# Shaping a minibinder against a bacterial SH3b domain

Our target is a bacterial protein containing an SH3b domain. The site we will look at is a stretch of strand and the loops around it, where aromatic and other nonpolar side chains lie among charged ones.

Here is the target: MTSRRFALILLSLAIIGPAAAQSSSPELPYWASISVDEARMRKGPSPDVPVIWEYRRRDLPVKVIARHENWRKVEDPDGTQGWMAARLLSRTRTAIVTGGVRPMRQSPDPAAVVSYRAEAGVVGRITDCKKGWCLFDVKGKRGWIETDHIWGD

And here is our starting minibinder, 89 residues long: MSEEEREARRAAREALERLAREPEFRGKVDYEMVRARDRETGERAYILMVFRRPPDSPVKYPVTLFIVFRDGSVDALESEEDWAKYRVL

Co-folded model of the target and the binder:
């Protein structure tokens, strides 16, 4: 009377995809945005190195160009580079208007009706980027903007 | 609050008053003090971070660093060599 089976239960614990959700970091470089009202940039990936800039613009687009532990090396719209703690950043895609006043159109077509005009320095969220256009959202005001007129796509 | 911290705060106030005479620091500025030590001697000090207002950049503020010593003296930390002397605590 030996009823001990050892092949029954252990296979059920083969949890699928544990590494797939956690193991891959985004390929560098990638776009991010500042997710806090006051974000500090440092000369290196450590709280022990000097703060060189304090950013005071939520949703400002930045390009992540390197990583080290919980630190990210970023480039801002002016080309300024430095390190930020990862917790200050979001993967929410945003862009900033460059050059001058830019049209936001009803469709991704240079002949389309202009719904809004955005000045240089206006920040908005982007989606649906295709063939030189992004759908640009500034506090609920949406329109198609040419990628040549923004930084963050 | 320790007597040393009190001394450091007095020196920081004096430094900020002097800085307010300079055009780039005129007006109210934000600042922070951070505890530090000299890496070679272990002497206590404070790093004063001043978040000065740039003329044309409302998005970001440059940071200017000073070291405040126990004897009340205050110096700018201008170079990598200067600020590398100190460990932030």
């Amino acid at each position: 009377m030996t009823s001990r089976r050892f092949a029954l239960i252990l296979l059920s614990l083969a949890i699928i995809g544990p590494a797939a959700a956690q193991s891959s970091s985004p390929e560098l470089p990638y776009w991010a945005s500042i997710s806090v009202d006051e974000a500090r940039m440092r000369k290196g990936p450590s709280p022990d190195v000097p703060v060189i800039w304090e950013y005071r613009r939520r949703d400002l687009p930045v390009k992540v160009i390197a990583r080290h532990e919980n630190w990210r090396k970023v480039e801002d719209p002016d080309g300024t580079q430095g390190w930020m703690a990862a917790r200050l950043l979001s993967r929410t895609r945003t862009a900033i208007v460059t050059g001058g006043v830019r049209p936001m159109r009803q469709s991704p077509d240079p002949a389309a009706v202009v719904s809004y005009r955005a000045e240089a320095g206006v920040v908005g969220r982007i989606t649906d980027c295709k063939k030189g256009w992004c759908l640009f959202d500034v506090k609920g005001k949406r329109g198609w903007i040419e990628t040549d007129h923004i930084w963050g796509d | 609050m320790s007597e040393e911290e009190r001394e450091a705060r007095r020196a920081a106030r004096e430094a900020l008053e002097r800085l307010a005479r300079e055009p780039e620091f005129r007006g109210k500025v934000d600042y922070e003090m951070v505890r530090a030590r000299d890496r070679e001697t272990g002497e206590r000090a404070y790093i004063l971070m001043v978040f000065r207002r740039p003329p044309d950049s409302p998005v970001k503020y440059p940071v200017t660093l000073f070291i405040v010593f126990r004897d009340g003296s205050v110096d700018a930390l201008e170079s990598e060599e200067d600020w590398a002397k100190y460990r932030v605590l």

Nothing here is measured in a laboratory; structures and outcomes alike are computed predictions.

At the outset, the binder's third strand and the loop before it form backbone hydrogen bonds with target I52, E54 and R56. Each step makes one or more replacements in the best design so far and is judged against it.

## The binder's third strand and the loop before it

Step 1 is K60->L + L65->M, which is predicted to be detrimental to binding. Both positions are on the third strand. Binder K60 rests against target W53 and Y55 and forms salt bridges with D76 and D78, while binder L65 touches target P50. Leucine is greasy but uncharged, so lost salt bridges may be the cost. The variant cannot be placed reliably on the target, however, and we cannot separate the replacements.

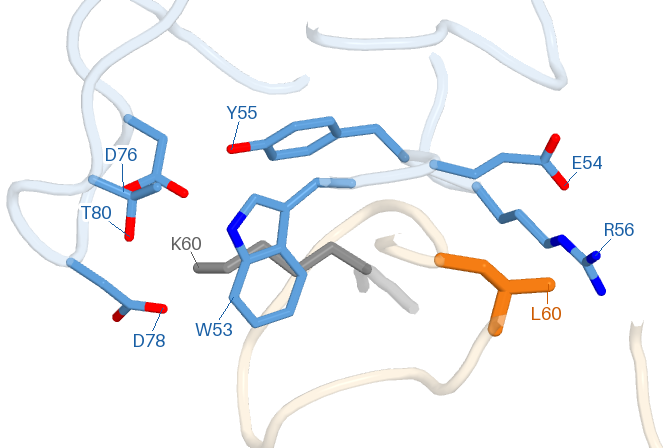
K60->L, overlaid on the earlier pose near target W53, Y55, D76 and D78, with the old side chain gray, the new one orange and target residues blue. Here and below, any dashes link polar atoms that lie close in one sampled model; the text follows the consensus of the predictions, so the two can differ.

Step 2, V59->S + K60->A, is predicted to bind far worse than the best design so far. Binder V59, in the loop, leans on target R57 and L60, and its backbone bonds to R56. There is no trustworthy model of the new complex, but small side chains would plausibly leave both this patch and the lysine's site uncovered.

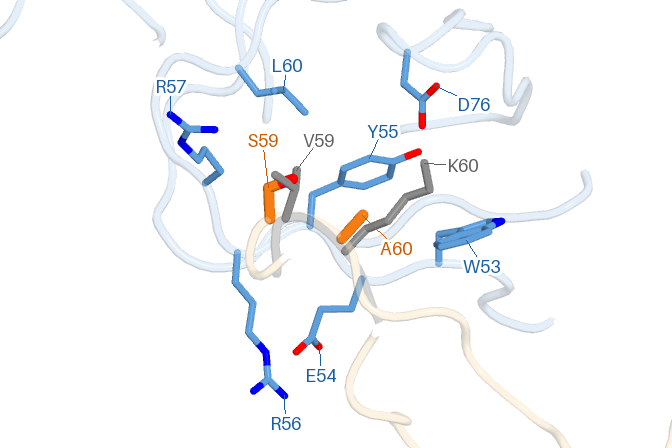
V59->S + K60->A, with target W53, Y55, R57, L60 and D76.

Should we make K60->Q + Y61->R, step 3, recognition of the target is expected to deteriorate sharply. Binder Y61 pairs its backbone with target E54 and lies against target R56. The new arrangement is uncertain, but the pair would take a positive charge away from the target's aspartates and put one beside its arginine.

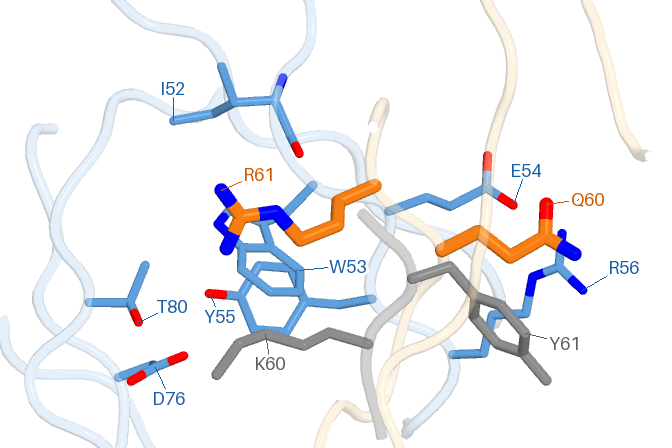
K60->Q + Y61->R, overlaid on the earlier pose near target W53, E54, R56 and D76.

With K60->N + V63->A, step 4, computed binding comes out much weaker. Binder V63 nestles against target V51, I52 and W53, with a backbone hydrogen bond to I52. Alanine would fill less of that space, and asparagine has neither lysine's reach nor its charge. This is inference, since no dependable pose emerges.

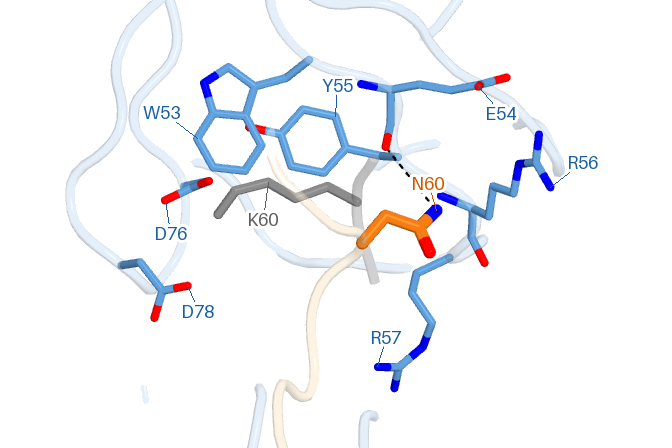
K60->N, with target W53, Y55, D76 and D78.

Step 5 is Y61->R alone, and predicted affinity sinks far below the best design so far, which is still our starting sequence. So this replacement does harm even with binder K60 intact. We have no reliable structure, but a likely explanation is that target R56 accepts an aromatic neighbor and repels another arginine.

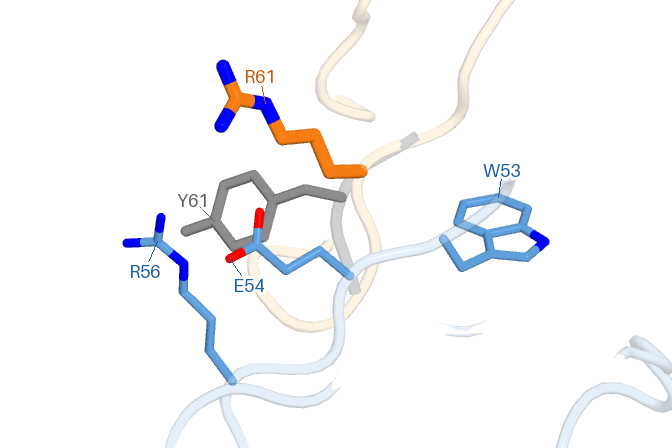
Y61->R, with target W53, E54 and R56.

Step 6, V59->W + W83->F, is predicted to benefit binding, and we carry both forward. Binder W59 keeps valine's contacts and extends to target Y55, P77 and D78. On the binder's second helix, F83 meets target D48 and V49 as well as P50, which the tryptophan already touched. Binder S57 also gains a hydrogen bond to target D78. Broader packing probably explains the gain, though we cannot credit either replacement alone.

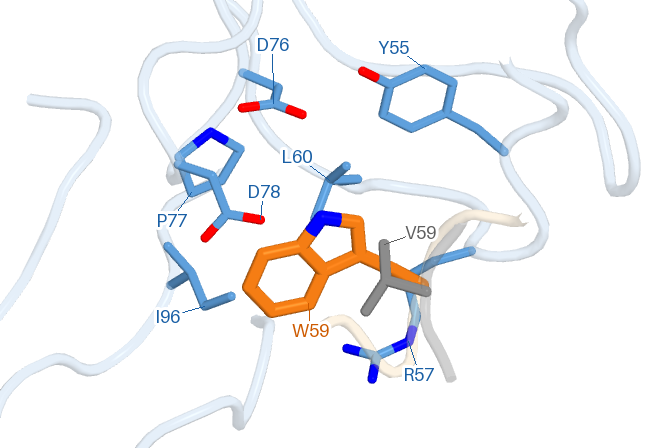
V59->W, with target Y55, R57, L60, P77 and D78.

Against this new design, K60->H, step 7, is predicted to bind far worse. Here the lysine changes by itself. Along with its aromatic contacts and salt bridges, it now has a hydrogen bond to target T80. The histidine variant finds no convincing pose; presumably a short, mostly neutral ring cannot stand in for a long chain with a charged tip.

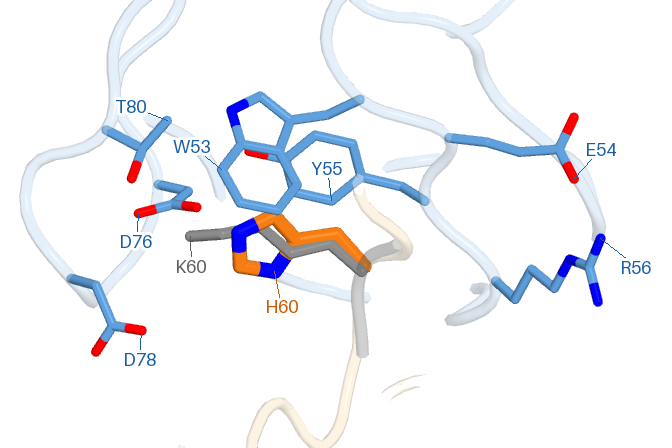
K60->H, with target W53, Y55, D76, D78 and T80.

If we make E32->D + K60->V, step 8, modelled recognition deteriorates badly. E32, on the binder's first strand, forms a salt bridge with target R40. Aspartate keeps that charge with less reach, while valine could not maintain the lysine's polar contacts. The placement is again unreliable, and losing the lysine may be explanation enough.

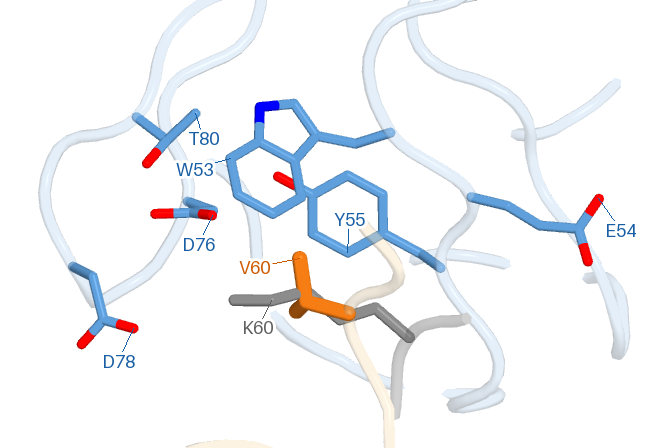
K60->V, with target W53, Y55, D76 and D78.

## Around target W53

With V63->L, step 9, predicted binding comes out far weaker than for the best design so far. Leucine still touches target V51 and I52 and keeps the backbone hydrogen bond, but contact with target W53 disappears. Notice how small the chemical change is. Valine branches close to the backbone and favors strands, and that compact shape seems to matter more here than extra hydrophobic surface.

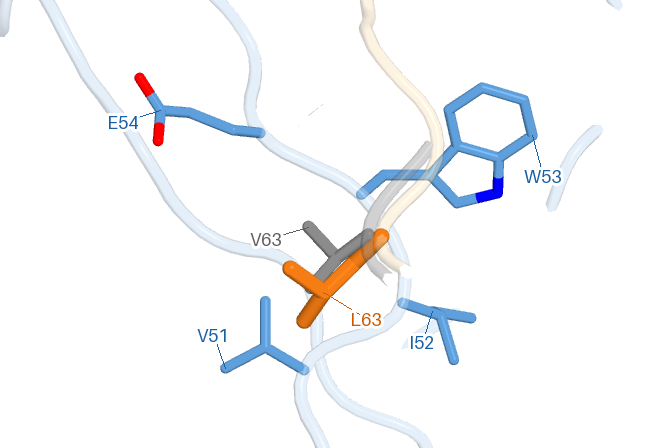
V63->L, with target V51, I52 and W53.

Step 10 is P62->S, whose computed affinity rises above the best design so far, so we keep it. Serine touches target W53 just as proline does, and binder P54, in a loop, now reaches that ring too. Proline constrains the backbone and lacks an amide hydrogen, so removing it may let the third strand and its neighboring loop settle more comfortably.

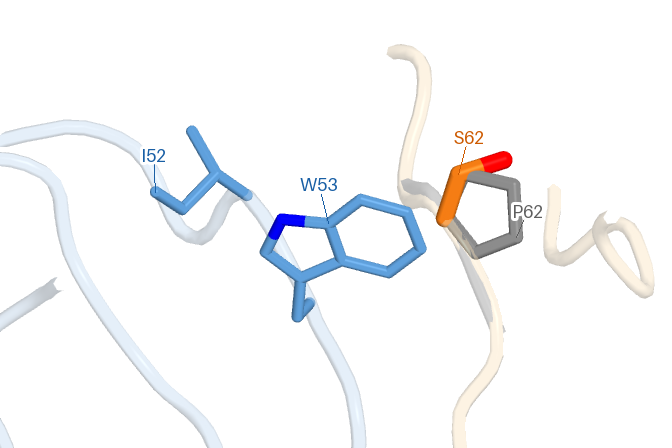
P62->S, with target I52 and W53.

Applied to this binder, R13->E + P54->K, step 11, is predicted to be beneficial, and both replacements stay. Binder K54 holds the contact with target W53 and adds a salt bridge to target D78. Position 13, on the binder's first helix, has no lasting contact with the target before or after. The salt bridge is a tempting explanation, but this step does not isolate it.

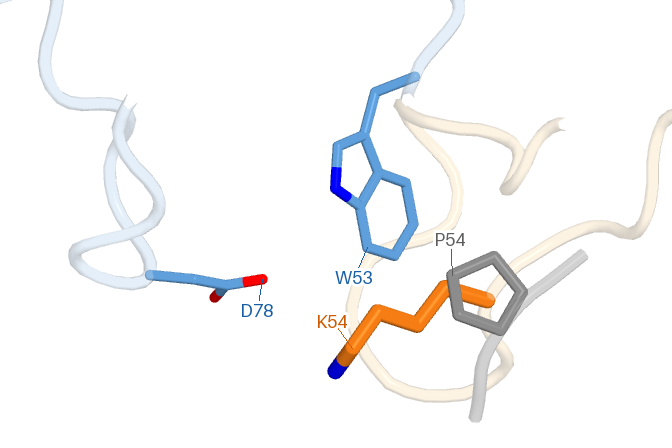
P54->K, with target W53 and D78.

Step 12, K54->S + F83->Y, is predicted to bind about as well as the best design so far, which we retain. Binder S54 loses the salt bridge and only grazes target W53, while binder Y83 covers target D48, V49 and P50 as phenylalanine does. Either the lysine's contacts contribute little, or the tyrosine makes up for their loss.

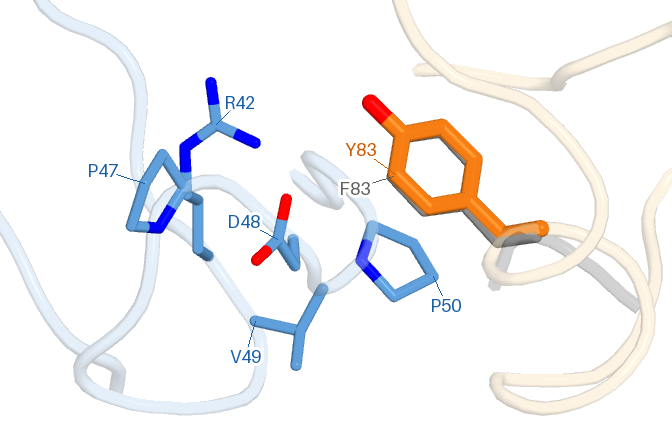
F83->Y, with target D48, V49 and P50.

## The flanks of the paired strands

Should we make F51->E + W59->S, step 13, recognition is expected to deteriorate greatly. F51, on the binder's second strand, lies against target E54. Glutamate there gains a salt bridge to target R56 but sits close to E54's negative charge. Binder S59 keeps the backbone bond and the contact with target R57, yet gives up target Y55, L60, D76, P77, D78 and I96. Repulsion and lost packing could both contribute.

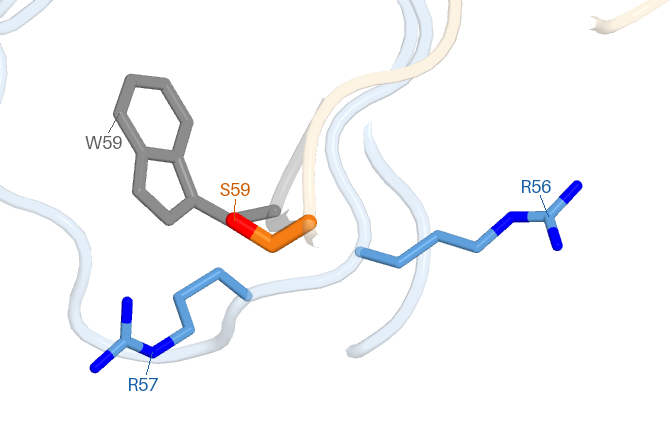
W59->S, with the old binder overlaid on the new pose beside target R56 and R57.

With L65->F + E78->I, step 14, modelled binding comes out weaker. Binder position 65 shifts its contact from target P50 to V51, and loop position 78 loses a faint contact with target K43. Look also at the neighbors: binder M49 lets go of target V51, and binder V63 loses its packing and backbone bond with target I52. The larger ring may be disturbing the strand pairing, although it is not tested alone.

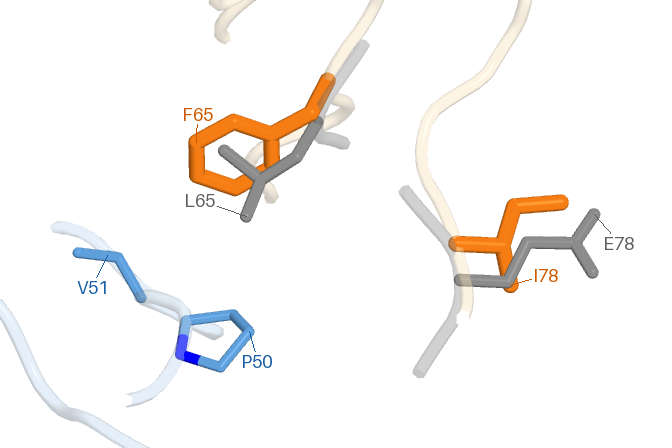
L65->F + E78->I, with target P50 and V51.

For step 15, E32->Y + Y61->W, predicted affinity falls below the best design so far. Binder Y32 merely brushes target R40, where glutamate makes a salt bridge. Binder W61 preserves the backbone bond to target E54 and the contact with R56. The lost charge pair is the more visible suspect, but tryptophan's bulk may also have a cost.

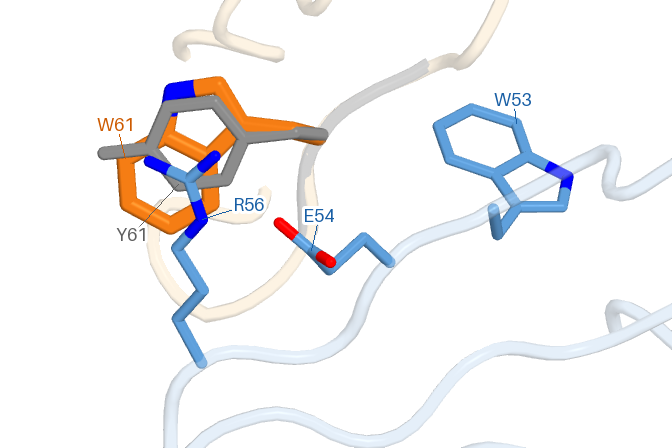
Y61->W, with target W53, E54 and R56.

Step 16, M49->E, is predicted to be detrimental to binding. M49, on the binder's second strand, rests against target R40 and V51. Glutamate exchanges that packing for a salt bridge with R40. That arginine already has binder E32 as a partner, so another acid may not repay the loss of nonpolar cover.

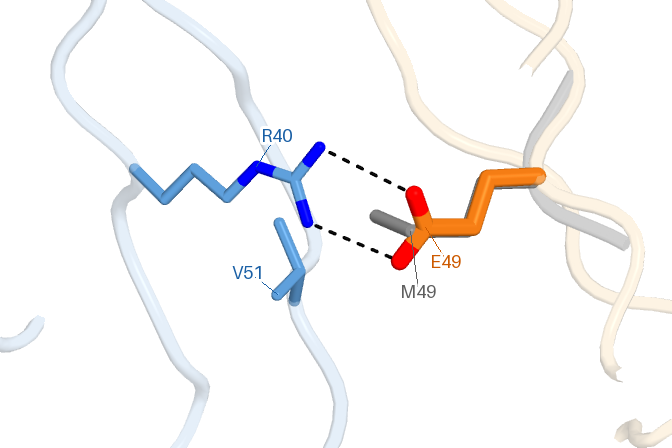
M49->E, with target R40 and V51.

## The interface as a whole

The best design overall comes from step 11. It carries R13->E + P54->K + V59->W + P62->S + W83->F and is predicted to bind far better than the start, with a confidently modelled interface.

Here is its sequence: MSEEEREARRAAEEALERLAREPEFRGKVDYEMVRARDRETGERAYILMVFRRKPDSPWKYSVTLFIVFRDGSVDALESEEDFAKYRVL

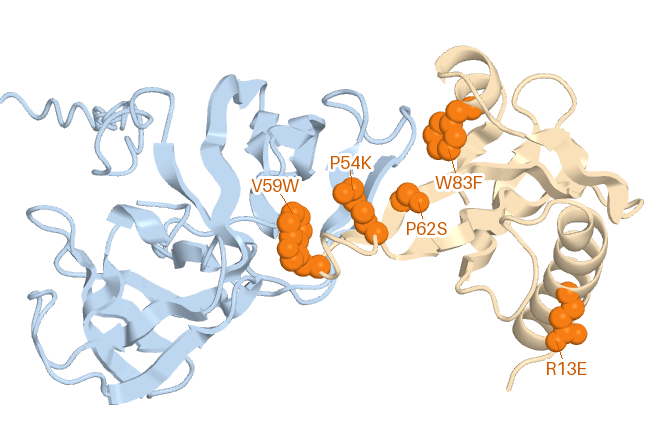
The final complex, with the target pale blue, the binder pale orange and side chains that differ from the start as orange spheres.

So what does this target want? The predictions favor a binder segment that pairs its backbone with target I52, E54 and R56. Along it, they favor lysine at binder position 60, reaching past the target's aromatic rings to its aspartates, tyrosine at 61, serine over proline at 62, and compact valine at 63. Tryptophan at 59 and phenylalanine at 83 are favored as a pair, covering opposite ends of the site. Near target R40, the preference is for methionine at binder position 49 and probably glutamate at 32, while the case for lysine at 54 is less clear.

The predictions argue against giving up the lysine at binder position 60, putting arginine at 61 or leucine at 63 and, less certainly, shrinking 59 or enlarging 65. They also caution against trading nonpolar packing for a salt bridge, since both variants that make this trade are predicted to bind worse.